Biochemist: What surface does the binder cover?

Structural biologist: A largely helical face of RecX, a regulatory protein from Gammaproteobacteria, where a nonpolar patch is bordered by many basic side chains. All structures and outcomes here are computed predictions, not measurements.

Biochemist: The target sequence is: MAKRETGCQTESEVYATAVGLLARREHSQRELETKLKTRGVMPELIESVLNRLVDERLQSDERFAEAYLRQRSGKGYGPRRIVAELRERGVDDALVSAQFREAVAQGEIDWYERAASVYSKKFGDRPIEDMKERAKRMRFLQYRGFDHDHIAVVLEGE

The 83-residue starting minibinder is: DEIEEILEIVIDILEAILESGGISSEQRRILRRLYYYALFVQAARKLGLDPVEIFLEGLEDDRFDRDDRDDRDDDDDDDEDDR

Computed backbone of the complex, before any changes:
């Protein structure tokens, strides 16, 4: 009876767990698979539940990619990093590209503005006084995942 | 019972609203979360489980510690020693 606190053993229990995860936020199919594996769910049962969730449209890589892009870009991460993170989470490259194009086309994201905002927040109005400082600021923006074009514009307009 | 019937009605209403298209993107995101919560509560009740207890266990698993560490940790900057 008390064994249900960990390790979901029946399809109904695994389904409830997965829906609970999805209630918190969107998940990619790979992300749900990994979380269910960590909970000790058998591979065959994971596959069955994931197929059901996809068929019922409760799980969607498209919705996950949209939500992930919105959240990560809002935290000041650039496109190179977000693309890599989505790919790592199993989202198809064509789907990732479509989400990025849509976000830019709808005016939800301007990567040049995002890079400038992140730069201003981290470094303020302090001028770059030597090449070592310039390299440090470039590495920071590269680490955040901005493209060279975005970084060049930001450093030029400082 | 009456709770499950009410829950079914709520689920049906939320599903209809989400399919209608007469809401903003932000409204859709909020209502989709409510819809998922209703489905989760329904699934947990069918199993005779406490939805709040299961939800709290998932919170512990669903923290973004792995995803959000980079935001707060400046130790990852370029302080590598030359060796």

With that as parent, what's the verdict on the binder swaps Arg29→Met + Tyr37→Gln?

Structural biologist: Strongly unfavorable: much weaker predicted binding. In the parent, Arg29 forms a salt bridge with target Glu66, and Tyr37 rests against target Ala23. The swaps remove a charge and a ring, but the variant can't be placed reliably, so the cause is unclear.

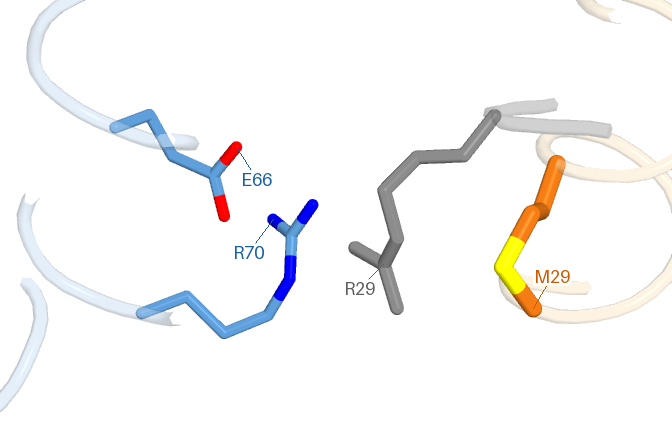
Arg29→Met overlaid on the parent's pose near target Glu66 and Arg70, with the old side chain gray, the new one orange and target residues blue. Only one of the repeated predictions is pictured each time, with dashes for its possible hydrogen bonds; some don't hold up in repeat predictions, and the text doesn't count them.

Biochemist: Is Arg32→Gln + Glu57→Lys expected to enhance or reduce affinity?

Structural biologist: To reduce it sharply. Gln32 loses the arginine's contact with target Arg63, position 57 makes no lasting contact either way, and the binder shifts. Removing a like-charge pairing might seem helpful, but perhaps the packing matters more, or the added lysine suits this basic surface poorly.

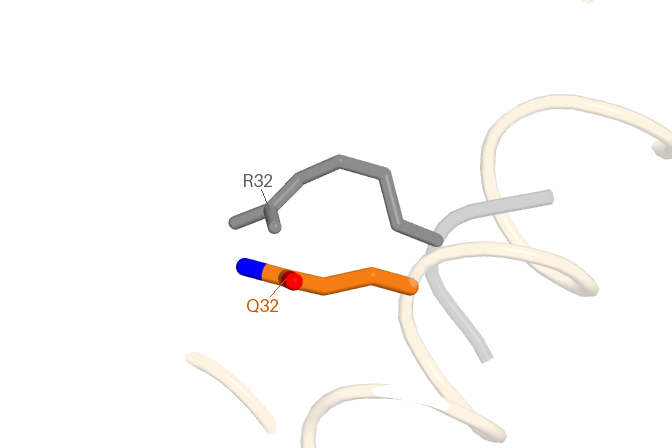
Arg32→Gln, with the parent overlaid on the new pose and no target residue close enough to draw.

Biochemist: How would affinity compare with only Phe55→Trp?

Structural biologist: It is predicted to be higher. Phe55 lies against target Arg24 and makes a backbone hydrogen bond to it. Trp55 gives up that bond but covers target Ala23 as well, in a shifted pose. The broader ring probably fills the surface better. This becomes the parent.

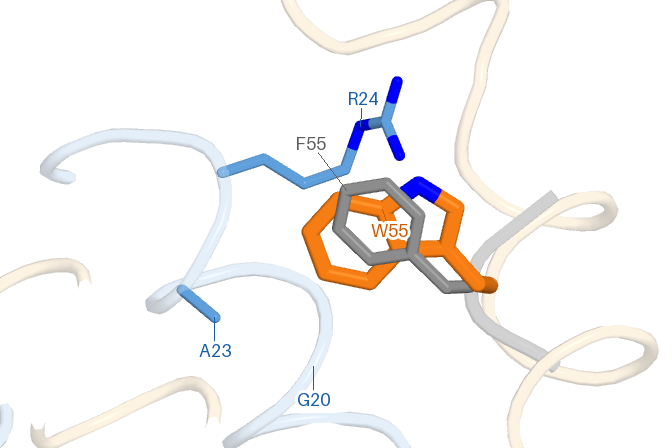
Phe55→Trp beside target Gly20, Ala23 and Arg24.

Biochemist: Should we expect improvement from Tyr36→Asn + Asp67→Asn?

Structural biologist: No, expect a decline. Tyr36 touches target Leu22, Ala23 and Leu58, and hydrogen-bonds to target Arg63 and the backbone of Arg57 and Leu58. The shorter Asn36 reaches only target Ala23 and the Leu22 backbone. Position 67 also loses its salt bridge with target Arg89, so either swap could be responsible.

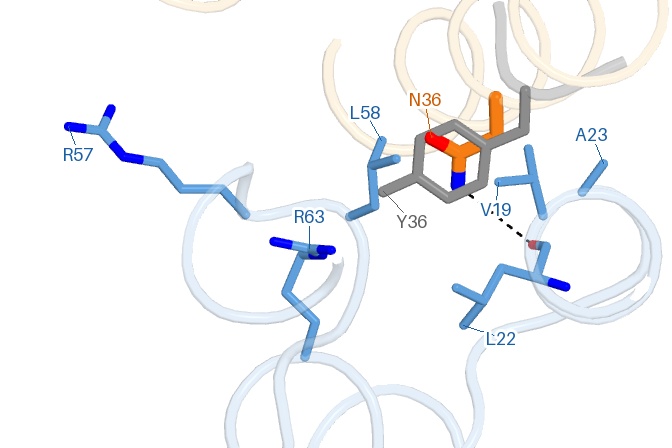
Tyr36→Asn among target Leu22, Ala23, Leu58 and Arg63.

Biochemist: Would Leu47→His be preferred over the parent?

Structural biologist: No, the parent is predicted to bind far better. Leu47 sits against target Ser12 and Glu13, whereas the histidine variant has no dependable placement. A rigid, polar ring may fit badly there.

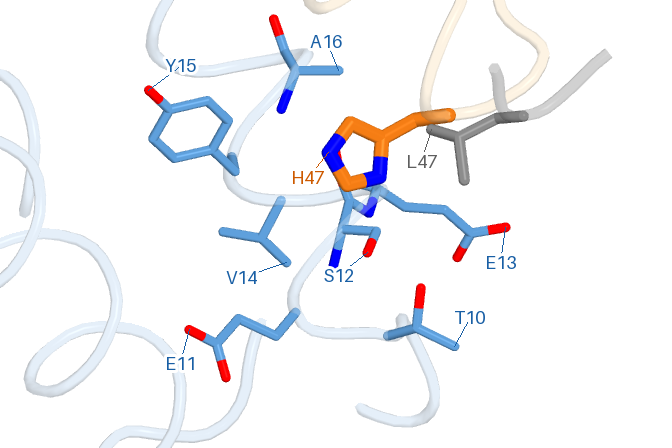
Leu47→His overlaid on the parent's pose near target Ser12 and Glu13.

Biochemist: Is binding diminished with Arg32→Leu + Leu59→Ile?

Structural biologist: Yes, in the prediction. Leu32 only grazes target Glu26 and Arg63, Ile59 keeps the leucine's contact with target Arg24, and the pose moves. I suspect the loss of arginine's long reach, though the swaps aren't separated.

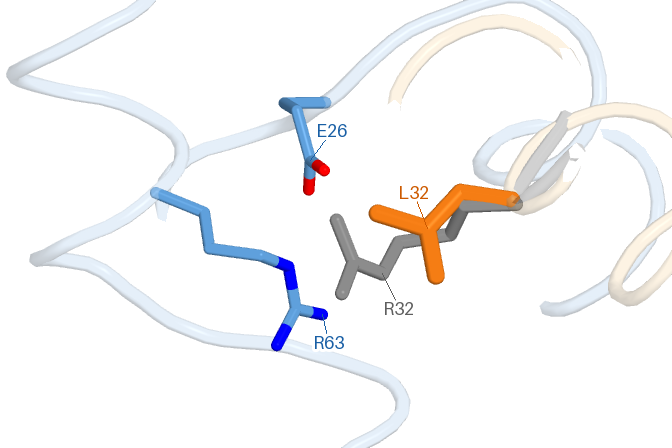
Arg32→Leu near target Glu26 and Arg63.

Biochemist: What's the verdict on Ser25→Pro + Tyr36→Asn + Asp61→Glu?

Structural biologist: Unfavorable: weaker predicted binding. Position 25 stays out of contact, and Asn36 keeps only target Ala23 from the tyrosine's network. The longer Glu61 adds a salt bridge with target Arg39, but binder Arg33 loses its own with target Glu26. The losses apparently outweigh the gain.

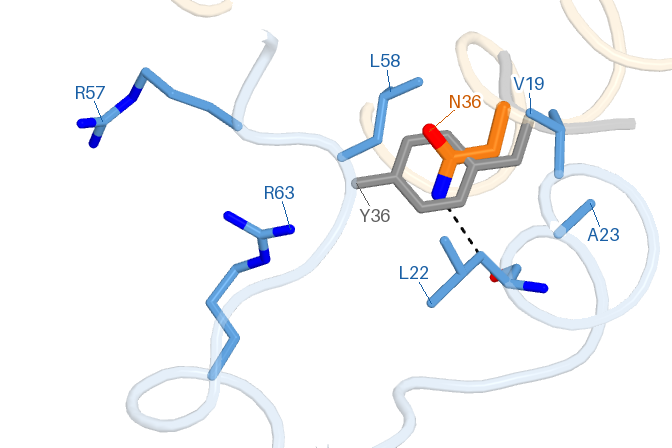
Tyr36→Asn near target Leu22, Ala23, Arg57 and Leu58.

Biochemist: Is Tyr36→Asn + Leu47→Ala expected to enhance or reduce affinity?

Structural biologist: To enhance it. Asn36 again keeps only target Ala23, while Ala47 still meets target Ser12 and Glu13. Binder Ala43 now reaches target Tyr15, and binder Leu49 reaches target Glu13. Smaller side chains may let the helix settle closer. Since Asn36 also appears in variants that fare worse, its effect may depend on its partners. Both swaps carry forward.

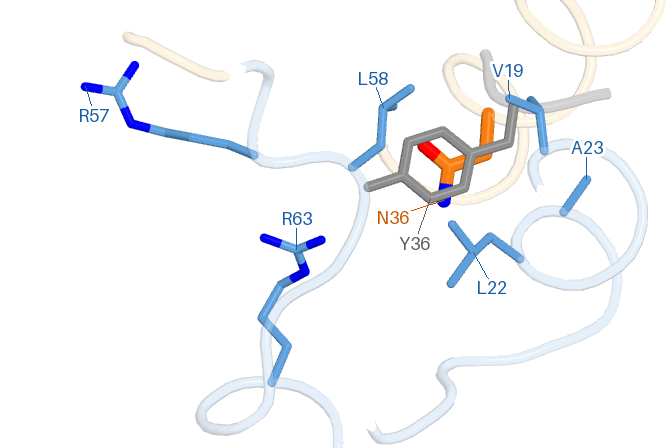
Tyr36→Asn beside target Val19, Leu22 and Ala23.

Biochemist: How would affinity compare with Arg32→Thr + Asp78→Ile?

Structural biologist: It is predicted to be lower. Thr32 loses touch with target Arg63, and binder Arg29 loses its salt bridge with target Glu66. Ile78 merely brushes target Lys122, where the aspartate had no stable contact. Shortening position 32 may again loosen that region.

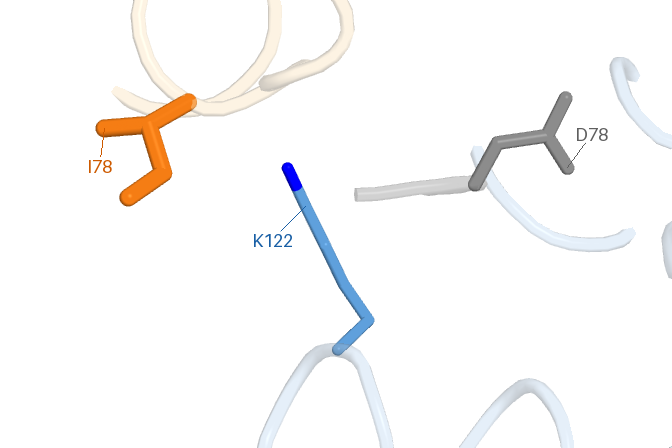
Asp78→Ile near target Lys122, with the parent overlaid on the new pose.

Biochemist: Should we expect improvement from Leu59→Asn + Asp62→Glu + Asp67→Asn?

Structural biologist: No, expect no meaningful change. Position 59 trades packing against target Arg24 for a hydrogen bond. Glu62 keeps the salt bridge to target Arg24, but replaces the one to target Arg25 with a backbone hydrogen bond. Position 67 stays unengaged. The pose shifts and the exchanges seem to balance, so the parent stays.

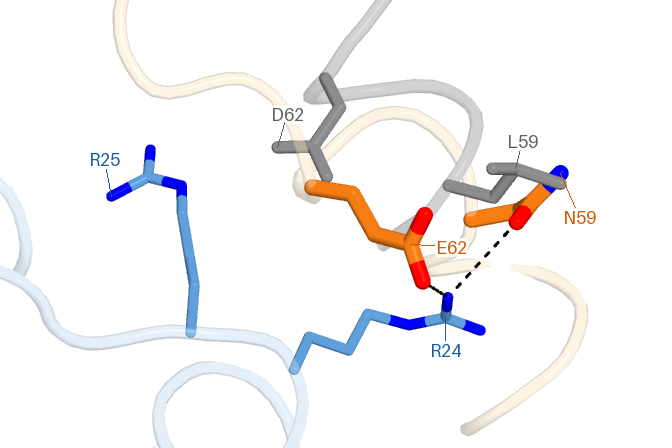
Asp62→Glu and Leu59→Asn near target Arg24 and Arg25, with the parent overlaid on the new pose.

Biochemist: Would Asn36→His + Glu53→Gln be preferred?

Structural biologist: No, the parent is predicted to bind much better. Its Asn36 lies against target Ala23 and its Glu53 has no regular partner, while the variant's placement is uncertain. Size alone is a poor explanation, since the larger tyrosine fits at 36 in earlier parents.

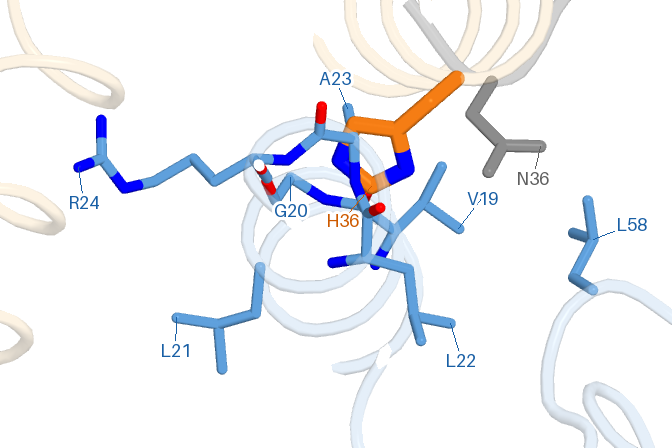
Asn36→His overlaid on the parent's pose near target Leu22, Ala23 and Arg24.

Biochemist: Is binding diminished with Asp67→Asn alone?

Structural biologist: No, predicted binding is essentially unchanged. In this parent Asp67 has no persistent contact, and Asn67 only skims target Arg89, so there is apparently little to lose. The swap isn't kept.

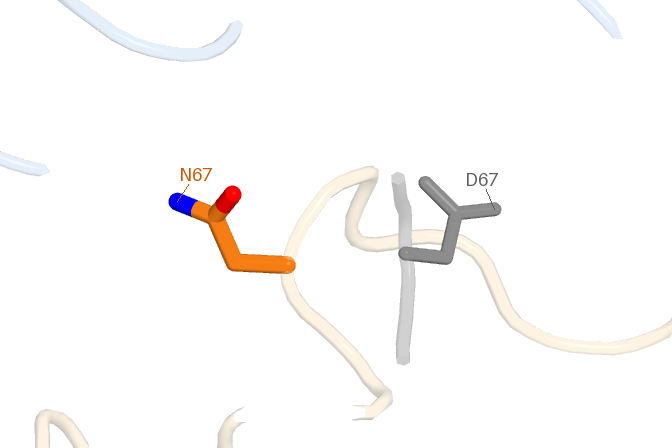
Asp67→Asn, with the parent overlaid on the new pose and no target residue close enough to draw.

Biochemist: What's the verdict on Ser25→Pro + Gly58→Ile + Asp67→Asn?

Structural biologist: Favorable: stronger predicted binding. Where Gly58 hardly meets the target, Ile58 nestles against target Gly20, Leu21 and Arg24. The pose shifts, binder Trp55 reaches target Gly20, and binder Asp65 pairs with target Arg25, though it also nears target Glu31. Pro25 makes no contact and Asn67 alone is neutral, so added nonpolar packing at 58 is the likeliest explanation. All three carry forward.

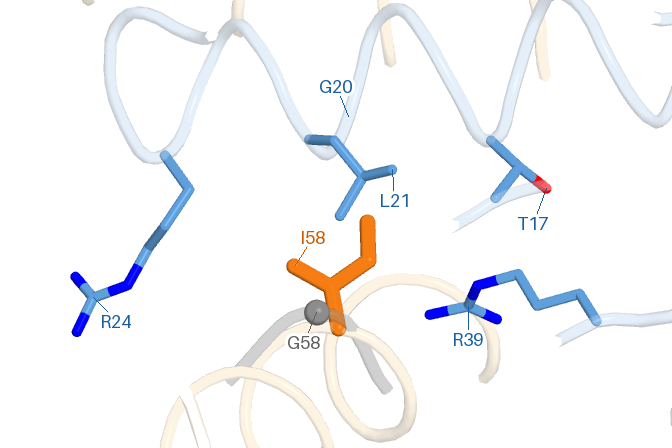
Gly58→Ile beside target Gly20, Leu21 and Arg24.

Biochemist: Is Tyr37→Phe + Arg72→Pro expected to enhance or reduce affinity?

Structural biologist: To enhance it. Tyr37 has only a glancing contact with target Ala23, but Phe37, lacking the hydroxyl, sits against it. Binder Arg33 gains contacts with target Arg25 and Glu26 and a hydrogen bond to the target's Leu22 backbone. Position 72 stays off the interface, although proline might stiffen its loop. Either swap could contribute, and both join the parent.

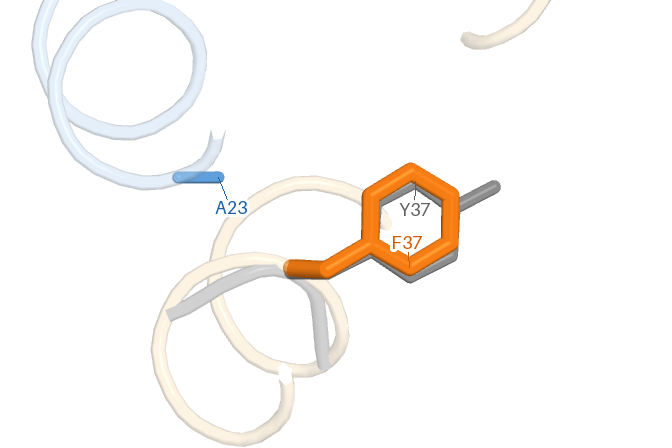
Tyr37→Phe beside target Ala23.

Biochemist: How would affinity compare with Phe37→Tyr + Asp62→Trp + Asp70→Leu?

Structural biologist: It is predicted to be far lower. Tyr37 still meets target Ala23, but Trp62 forfeits salt bridges with target Arg24 and Arg25. Leu70 exchanges those with target Arg72 and Lys75 for packing against target Arg25, Ala67, Tyr68 and Gln71. The pose moves, and binder Arg33 loses its recent gains. Nonpolar contact seems a poor substitute for charge pairing here.

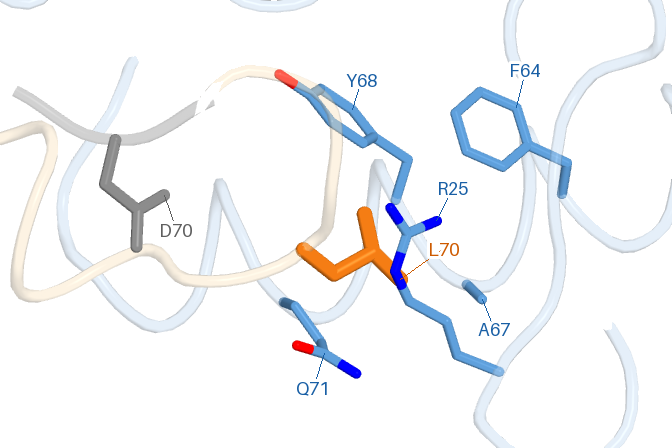
Asp70→Leu near target Arg25, Ala67, Tyr68 and Gln71, with the parent overlaid on the new pose.

Biochemist: Should we expect improvement from Phe40→Ala + Ala47→Arg?

Structural biologist: No, expect a steep decline. The parent's Phe40 covers target Val19 and Gly20, and Ala47 abuts target Ser12 and Glu13. The variant finds no convincing pose. Removing the ring could leave a hollow, and arginine could crowd position 47 despite the nearby glutamate.

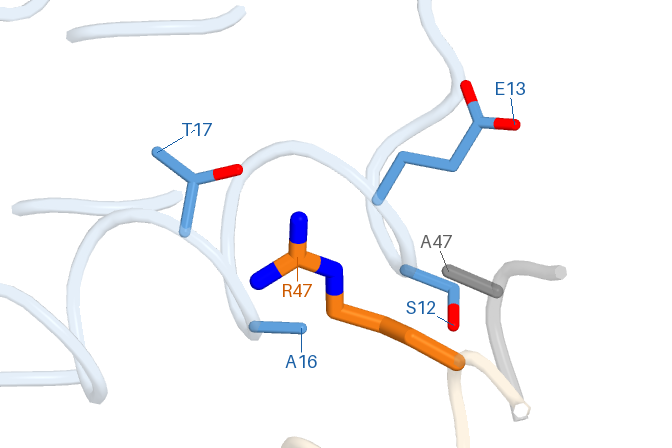
Ala47→Arg near target Ser12, Glu13 and Ala16.

Biochemist: Would Arg29→Tyr + Arg66→Tyr be preferred?

Structural biologist: No, neither it nor the parent is predicted to bind better. The swaps remove like-charge pairings with target Arg70 and Arg24, respectively. Tyr29 contacts target Glu26 and Ala67, while Tyr66 grazes target Arg89. In the shifted pose, binder Asp76 pairs with target Lys122, but binder Leu59 leaves target Arg24 and binder Arg69 loses target Glu31. These changes seem to cancel, and the parent stays.

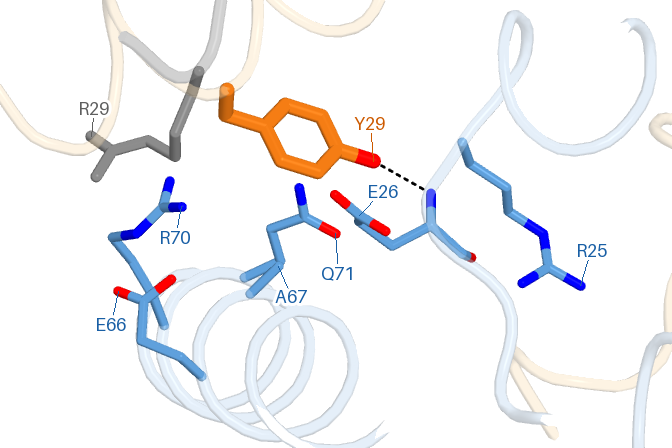
Arg29→Tyr near target Glu26, Ala67 and Arg70.

Biochemist: Which design is best overall?

Structural biologist: The one carrying Ser25→Pro + Tyr36→Asn + Tyr37→Phe + Leu47→Ala + Phe55→Trp + Gly58→Ile + Asp67→Asn + Arg72→Pro. It is predicted to bind far better than the start, with a confidently modelled interface.

Its sequence is: DEIEEILEIVIDILEAILESGGISPEQRRILRRLYNFALFVQAARKAGLDPVEIWLEILEDDRFDRNDRDDPDDDDDDDEDDR

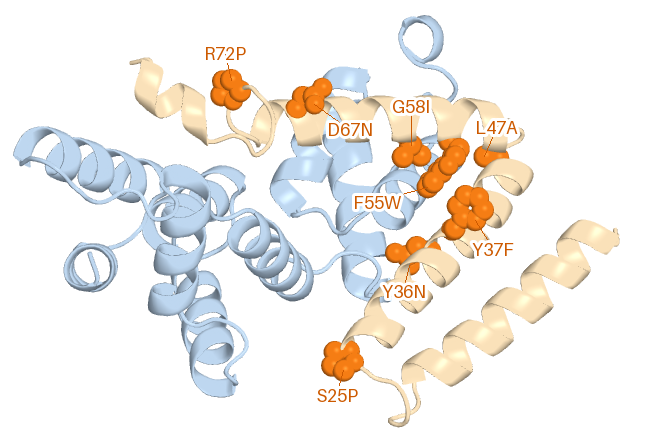
The final complex, with the target pale blue, the binder pale orange and side chains that differ from the start as orange spheres.

Biochemist: So what does this target want from a binder?

Structural biologist: The predictions favor nonpolar cover over the target helix from Val19 to Arg24, supplied by binder Phe37, Phe40, Trp55 and Ile58. Trp55 is the only gain shown by a lone swap. They favor a small alanine at binder position 47, accepted together with Asn36. Around that core, they favor acids facing basic residues: binder Asp62 with target Arg24 and Arg25, Asp61 and Asp65 with target Lys35, Asp70 with target Arg72 and Lys75, and Asp71 with target Arg81. Binder Arg33 supplies the opposite charge for target Glu26.

They argue against histidine at binder position 47. With less certainty, because these swaps come in combinations, they also disfavor arginine there, shortening binder Arg32, removing the ring at 40, and replacing the acids at 62 and 70 with nonpolar side chains.